Minibinder variants against a Pseudomonadota cupin

The target is a cupin from Pseudomonadota, possibly a single domain of a longer protein.

Target sequence: MHPRAQELIEALQLEAHPEGGYYRRLYQSSAHLEGGRPCATAIVFLLPAGQVSRWHRIDADELWHFYEGAPLQLLVAEQPDALRTPRLGPVALGQLPQQLVPAQAWQAARSTGAFSLVGCSVSPGFDFAGFSLLADDAQAQRDWPMLAQLYPELL

The site combines a target loop with a nearby helix, and the binder, a 77-residue miniprotein, meets it with its third helix.

Starting binder sequence: GPGDVAGMTPEEVKALLNEYLAKFNNPNLTLEEIARIAEEYKEIVLGALKEGIFDEDTEGEYLFRVFYAVLKQLQAQ

Modelled complex:
């Protein structure tokens, strides 16, 4: 692992995420929806070279924010026949420091270099009850055949 | 050939690729025709990458579409 990435994991006390990479929740809204779900949550997320954020889906909108390292390649499928591959990184041609993944889209990510340190803000607040991995969902694999077929490294 | 896209705008290349995808609406394509249409489509995408009309990310997005179209055609045969 790149020394800076290891330093960041230790300094920020990041933990392994089920999708891949390392994260820590730094913000949870004190405002709540009816039923007790926070209005928003936000994490810091580190994705080193050799690891991926595996194909996953959540029941909320997710904003990705670039902080440090190499640009991050996002992969976003809102329909089974179409893929978007936006880049998350410093302001430059063909990339933005903030990218939206809409609720219910399948998403994955990988760093384009040694590591990427990013933020992920979720509204309504993140809840593992609304989180699915493609690898664990045989029906989703049948309904979204190209995700695993063309990107087996992200499964 | 189909990969000669020099001087085309991104919108013109996208329109051409959509015309190719529409060829898969024919239910009577042979396996040879499916392969030829997919290969020509891929040549256009690679030509657009070579000419700087598409970047590598856009290339991947368009290749995803043709692979899905081929899969659906083969399932229907």
């Amino acid at each position: 692992m790149h020394p800076r990435a290891q330093e960041l994991i230790e300094a920020l006390q990041l933990e392994a995420h089920p999708e891949g990479g390392y994260y820590r929740r730094l913000y949870q809204s004190s405002a709540h929806l009816e039923g007790g779900r926070p209005c928003a949550t936000a994490i810091v997320f580190l994705l080193p070279a050799g690891q991926v954020s595996r194909w996953h889906r959540i029941d909320a909108d997710e904003l990705w924010h670039f902080y440090e390292g190499a640009p991050l390649q996002l992969l976003v499928a809102e329909q089974p026949d179409a893929l978007r591959t936006p880049r998350l990184g410093p302001v430059a041609l063909g990339q933005l420091p903030q990218q939206l993944v809409p609720a219910q889209a399948w998403q994955a990510a990988r760093s384009t270099g040694a590591f990427s340190l990013v933020g992920c803000s979720v509204s309504p607040g993140f809840d593992f009850a609304g989180f699915s991995l493609l690898a664990d969902d045989a029906q989703a694999q049948r309904d979204w055949p190209m995700l695993a077929q063309l990107y087996p490294e992200l499964l | 050939g189909p990969g000669d896209v020099a001087g085309m705008t991104p919108e013109e290349v996208k329109a051409l690729l959509n015309e190719y995808l529409a060829k898969f609406n024919n239910p009577n394509l042979t396996l040879e025709e499916i392969a030829r249409i997919a290969e020509e489509y891929k040549e256009i995408v690679l030509g657009a990458l070579k000419e700087g009309i598409f970047d590598e990310d856009t290339e991947g997005e368009y290749l995803f579409r043709v692979f899905y179209a081929v899969l659906k055609q083969l399932q229907a045969q």

The target loop runs from Pro80 to Arg87, while the target helix offers the nonpolar Pro145, Met146, Leu147 and Leu150, with Tyr151 just beyond it. Every structure and binding outcome here comes from computation rather than experiment. Each design changes the parent, meaning the best binder so far, which at first is the starting sequence.

1. Gly60Glu is predicted to bind worse than the parent. Gly60, on binder helix 3, only grazes target Tyr151, and glutamate adds bulk and charge where there was no side chain. The variant has no reliable modelled pose, so its contacts cannot explain the result.

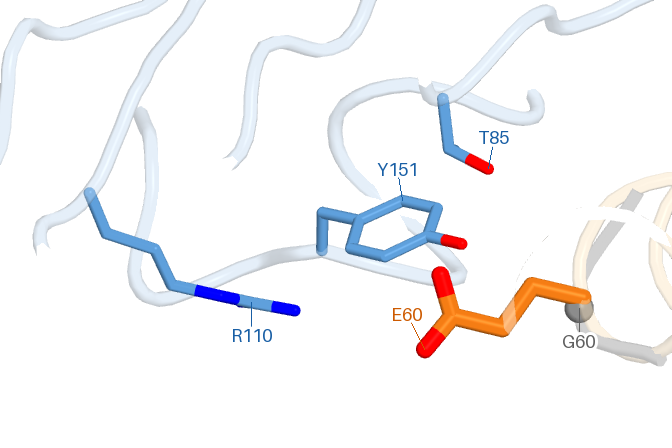
Gly60Glu overlaid on the parent's pose, with the old residue in gray, the new one in orange and target Thr85, Arg110 and Tyr151 in blue. The close-ups each come from a single predicted structure, whose polar contacts are dashed; the text follows the consensus of the predictions, so the two can differ.

2. With Glu61Gln, predicted affinity is lower. Binder Glu61 lies along target Leu83, Arg84 and Thr85, hydrogen bonding to both the backbone and the side chain of Thr85. Glutamine has the same reach but is neutral and trades an acceptor oxygen for a donor group. Its placement is uncertain, though the result suggests that these bonds favor a carboxylate.

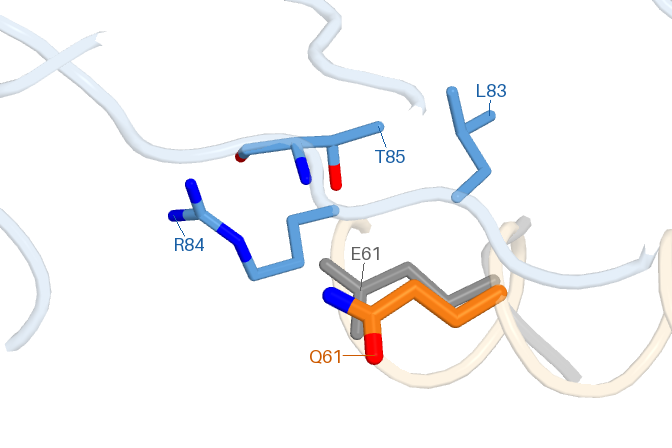
Glu61Gln on the parent's pose, beside target Leu83, Arg84 and Thr85.

3. Glu61Asp gives a poorer predicted binder, with no dependable pose. Aspartate keeps the charge but is one methylene shorter. It probably cannot reach target Thr85 as glutamate does, which implies that charge alone is not enough here.

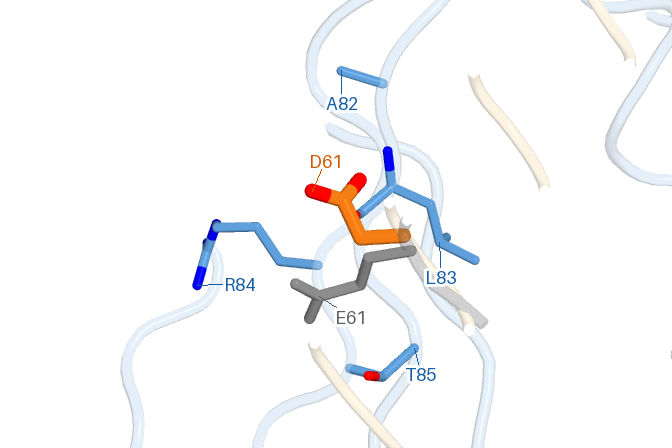
Glu61Asp on the parent's pose, with target Ala82 through Thr85.

4. Asp57Asn and Glu61Thr together weaken predicted binding. In the parent, binder Asp57 forms a salt bridge with target Arg87 and a backbone hydrogen bond to target Thr85. Asparagine removes the charge for that bridge, while threonine puts a short, neutral side chain in place of Glu61. The complex is not modelled with confidence, and the effects of the two changes cannot be separated.

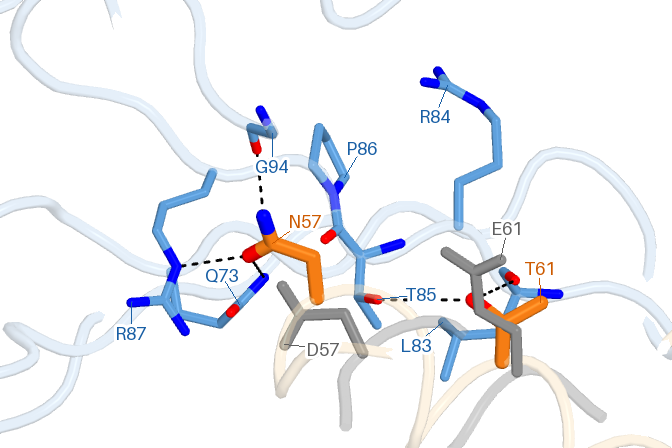
Asp57Asn and Glu61Thr, with target Gln73, Leu83 through Arg87, and Gly94.

5. Predicted binding is weaker with Tyr68Asn. The ring of binder Tyr68 rests against target Pro80, Asp81 and Met146, spanning the loop and the helix. No clear pose emerges for the variant, but a small polar amide is unlikely to cover the same surface.

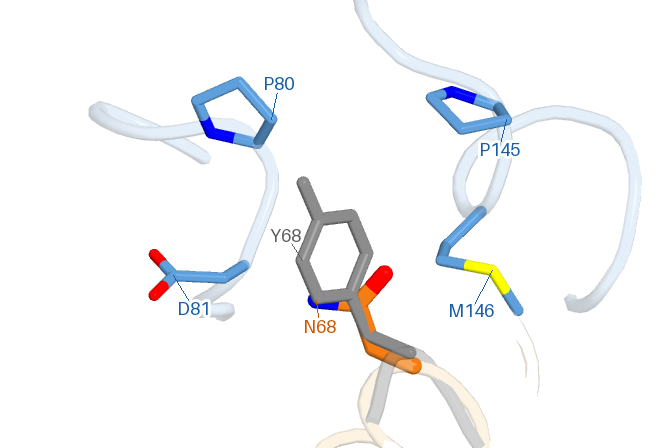
Tyr68Asn on the parent's pose, near target Pro80, Asp81, Pro145 and Met146.

6. Glu59Ala leaves predicted affinity about the same. Neither residue at this helix 3 position keeps a lasting contact with the target. Elsewhere, binder Asp57 loses its backbone hydrogen bond to target Thr85, and binder Glu61 no longer touches target Leu83, apparently at little cost. The change is not kept.

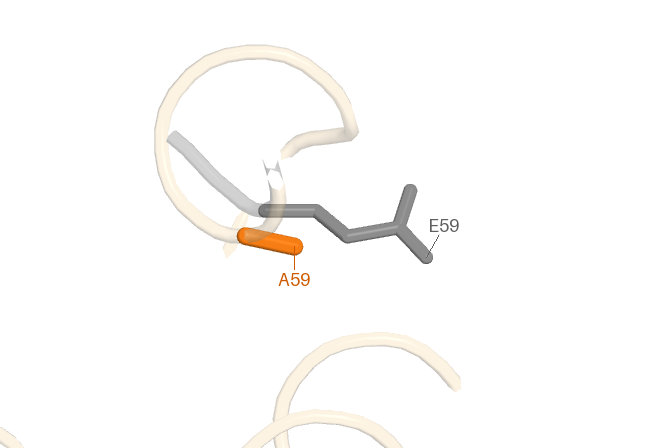
Glu59Ala, with no target residue near enough to draw.

7. The Glu61Gly design is predicted to bind worse and cannot be placed reliably. Glycine removes the side chain that reaches target Thr85 and may also loosen the binder helix. Alongside the glutamine and aspartate results, this points to a need for both the length and the charge of glutamate.

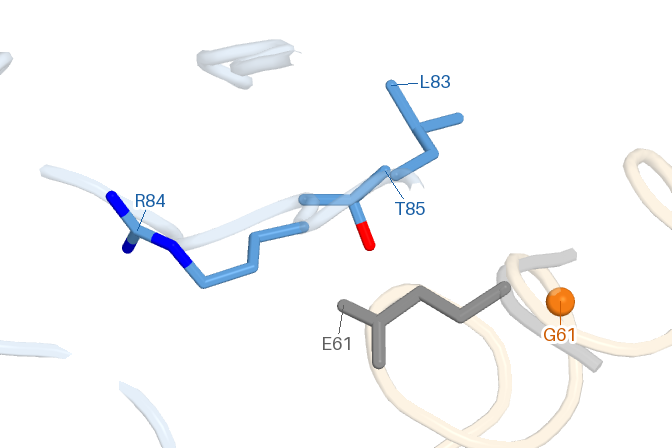
Glu61Gly on the parent's pose, facing target Leu83, Arg84 and Thr85.

8. Asp57His lowers predicted affinity. Histidine is bulkier than aspartate and offers no negative charge to target Arg87. Loss of the salt bridge is a plausible cause, although there is no trustworthy pose to confirm it.

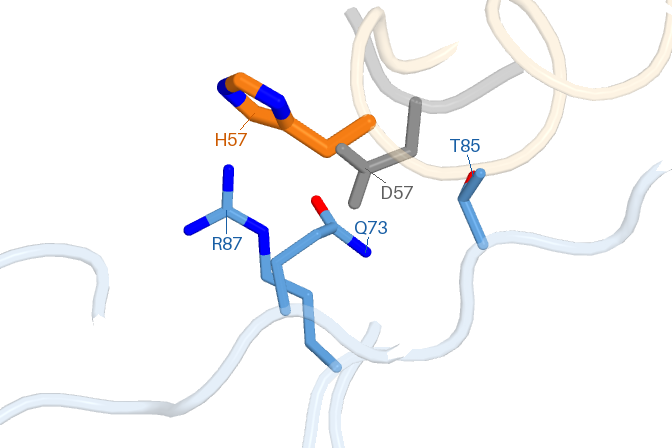
Asp57His on the parent's pose, with target Gln73, Thr85 and Arg87.

9. Phe64His makes a poorer predicted binder. Binder Phe64 sits at the center of the site, between Asp81, Ala82 and Leu83 of the target loop and target Met146, Leu147, Leu150 and Tyr151. The variant's contacts are unresolved, but a smaller, more polar ring probably suits this largely hydrophobic pocket less well.

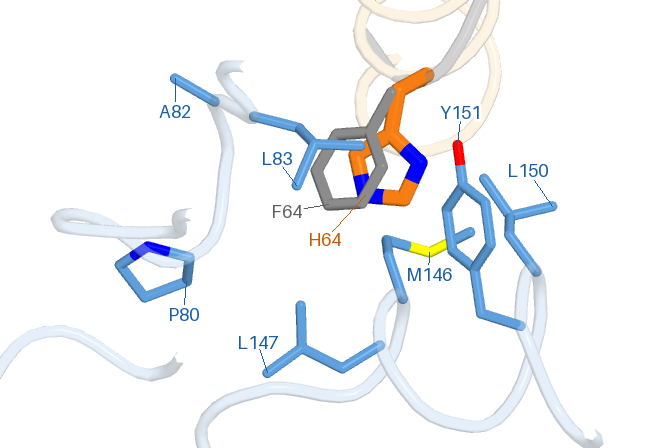
Phe64His on the parent's pose, among target residues including Leu83, Met146, Leu147 and Leu150.

10. Phe67Ala is predicted to bind far better. Both the old ring and the new methyl group touch target Leu150, so no new partner explains the gain. The two contacts lost in design 6 disappear here too. One possibility is that the bulky ring keeps helix 3 from settling against the target. This design becomes the parent.

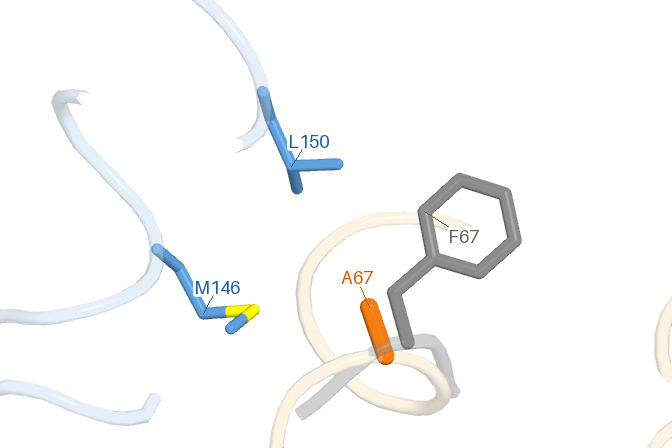
Phe67Ala beside target Met146 and Leu150.

11. With Tyr68His, predicted binding is far weaker than for the new parent, and the pose is uncertain. Histidine keeps a flat ring, but it is smaller and more polar than tyrosine. It may be unable to span target Pro80, Asp81 and Met146.

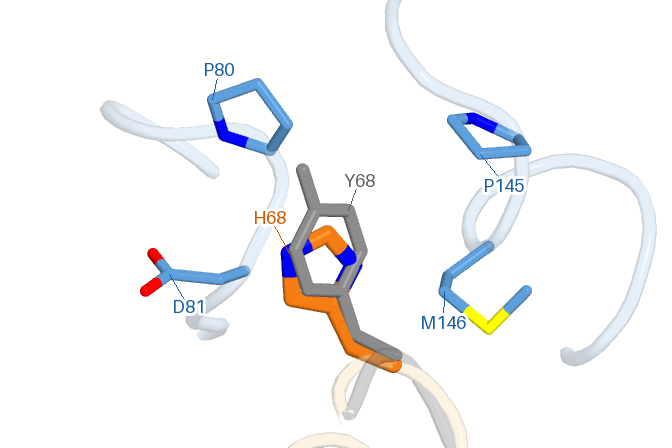
Tyr68His on the parent's pose, with target Pro80, Asp81, Pro145 and Met146.

12. Predicted affinity is much lower with Phe64Ala. The parent's phenyl ring fills the space between target Leu83 and the helix bearing Met146, Leu147 and Leu150. A methyl group would leave most of that pocket empty, which may be why no convincing pose is found.

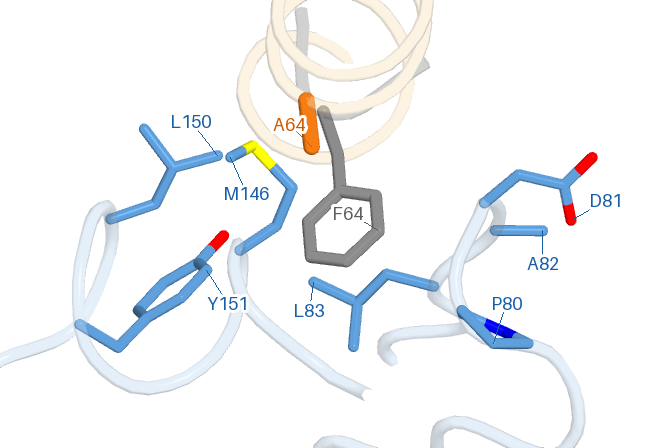
Phe64Ala on the parent's pose, with target residues including Ala82, Leu83, Met146 and Leu150.

13. Tyr68Leu yields a far poorer predicted binder, without a well-defined pose. Leucine is hydrophobic, which should suit target Pro80 and Met146, but it lacks the reach and flat face of tyrosine. Nonpolar character alone seems insufficient at this position.

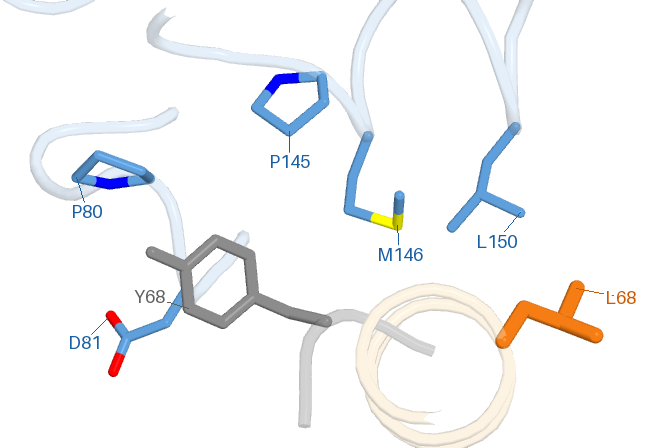
Tyr68Leu on the parent's pose, near target Pro80, Asp81, Pro145, Met146 and Leu150.

14. Asp57Glu is predicted to bind far worse. The salt bridge to target Arg87 is lost, and the longer side chain lies against target Thr85 instead. Binder Glu61 regains its contact with target Leu83, but this does not compensate. Since the charge is unchanged, the likely problem is where the extra methylene puts the carboxylate.

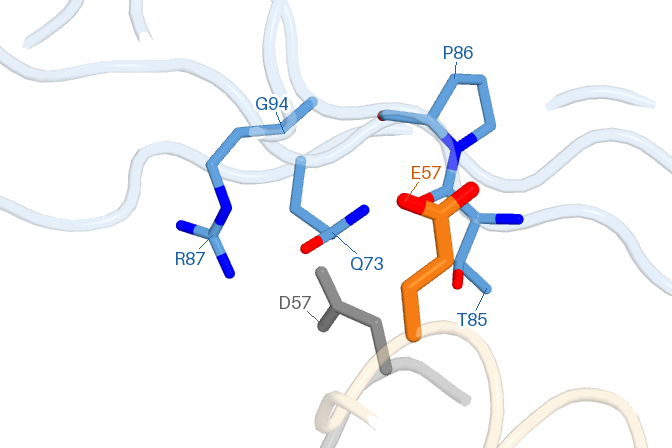
Asp57Glu with target Gln73, Thr85, Pro86, Arg87 and Gly94.

15. Phe64Ile sharply lowers predicted affinity. Isoleucine is nonpolar, but it is shorter than phenylalanine and branches next to the backbone. Although its position cannot be modelled reliably, it probably fails to fill the pocket between target Leu83 and Met146 as a ring does.

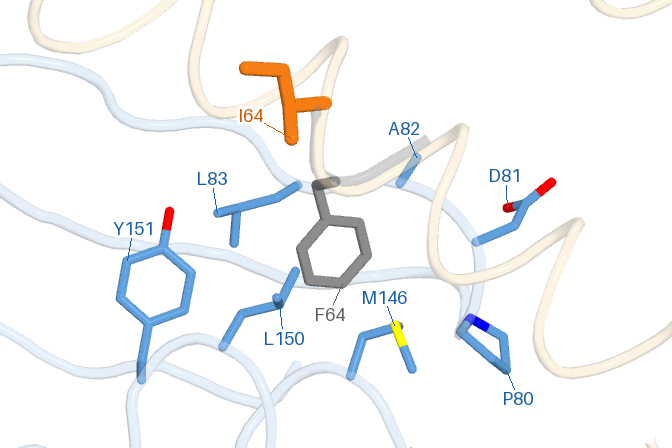
Phe64Ile on the parent's pose, among target residues including Leu83, Met146, Leu150 and Tyr151.

16. Gly60Glu, now made on the parent carrying Ala67, is predicted to bind better. Where glycine only brushes target Tyr151, glutamate lies against it and forms a hydrogen bond. The same change is unfavorable in design 1, where the only difference is binder Phe67. The added contact may therefore help only once helix 3 is well seated. Glu60 is carried forward with Ala67.

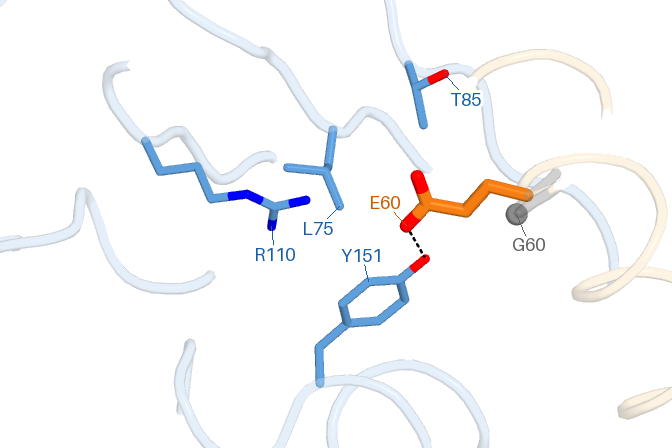
Gly60Glu with target Leu75, Thr85, Arg110 and Tyr151.

17. Tyr68Thr makes predicted binding much weaker. Threonine still touches target Asp81 and Met146 but loses target Pro80. Together with the asparagine, histidine and leucine variants, this suggests that a large ring is needed to cover this part of the site.

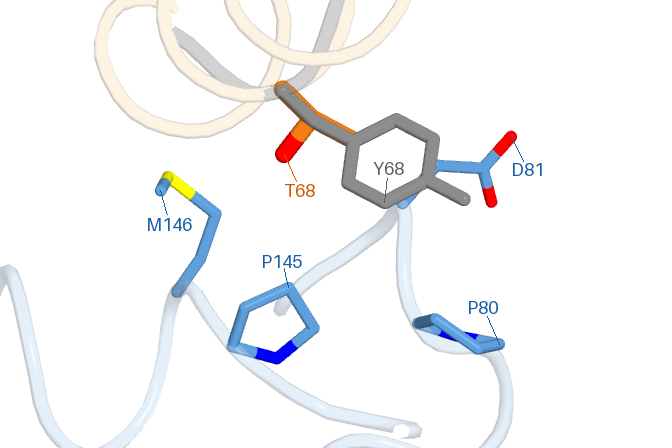
Tyr68Thr beside target Pro80, Asp81, Pro145 and Met146.

18. With Phe64Tyr, predicted affinity is essentially unchanged. The ring keeps most of its pocket contacts, gains a hydrogen bond to the backbone of target Pro80 and loses touch with target Tyr151. The new bond may just offset that loss and the cost of burying a hydroxyl. The parent keeps Phe64.

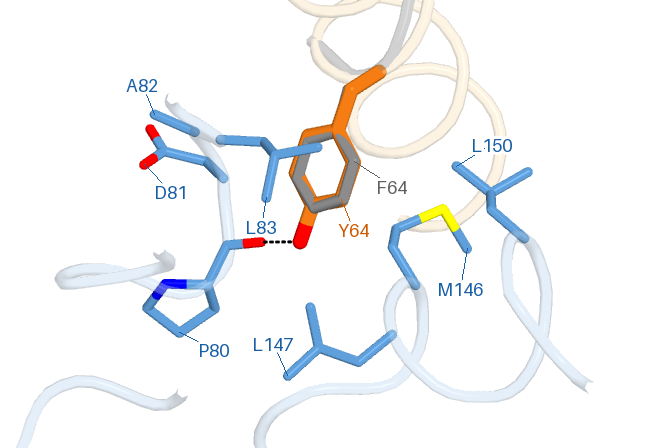
Phe64Tyr with target Pro80 through Leu83, Met146, Leu147 and Leu150.

19. Leu46Ala and Leu71Trp together give a better predicted binder. Position 46, on binder helix 2, has no persistent target contact before or after. On helix 3, Trp71 meets target Pro145 and Met146, as Leu71 does in the parent. Its broader ring may cover them more fully, but neither change is tested alone, so the gain belongs to the pair. Both are kept.

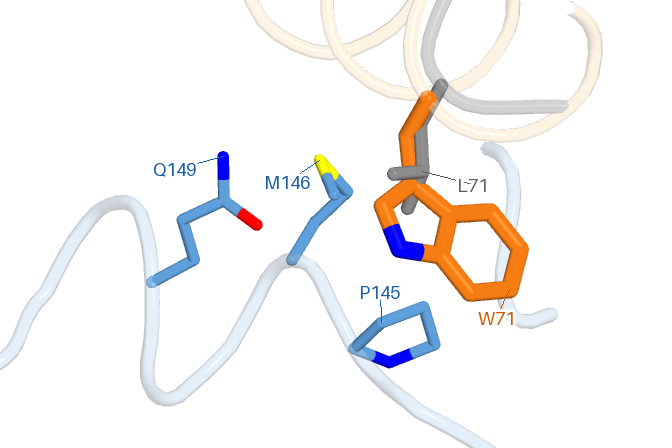
Leu71Trp beside target Pro145, Met146 and Gln149.

Design 19 is the best overall. It carries Leu46Ala, Gly60Glu, Phe67Ala and Leu71Trp, has a confidently modelled interface, and is predicted to bind far better than the starting binder.

Final binder sequence: GPGDVAGMTPEEVKALLNEYLAKFNNPNLTLEEIARIAEEYKEIVAGALKEGIFDEDTEEEYLFRVAYAVWKQLQAQ

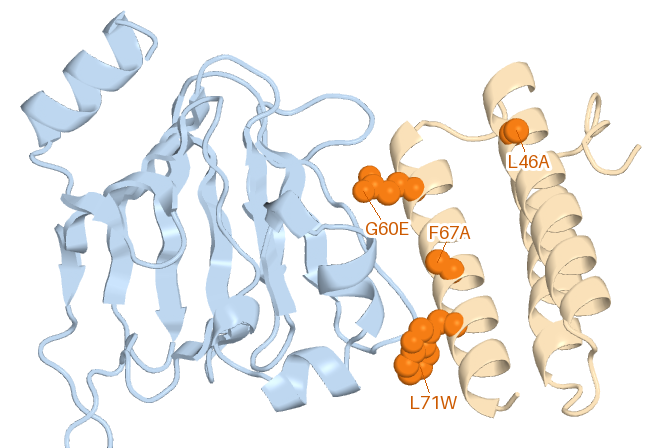
The whole final complex, with the target in pale blue, the binder in pale orange and side chains that differ from the start as orange spheres.

Against this target, the predictions favor a binder helix with an acidic stretch followed by an aromatic one. Binder Asp57 pairs with target Arg87, and binder Glu61 hydrogen bonds to the backbone and side chain of target Thr85. Binder Glu60 hydrogen bonds to target Tyr151 and, in the final model, also forms a salt bridge with target Arg110. Further along the helix, the favored residues are phenylalanine or tyrosine at 64 for the central pocket, a small alanine at 67 against target Leu150, and tyrosine at 68 across target Pro80 and Met146. Tryptophan at 71 lies over target Pro145 and Met146, though it is supported only in combination with binder Ala46.

The predictions argue against neutralizing the acids at binder positions 57 and 61 or altering their length, and against smaller side chains at 64 and 68. They also disfavor a bulky phenylalanine at 67, and adding Glu60 while that ring is still in place.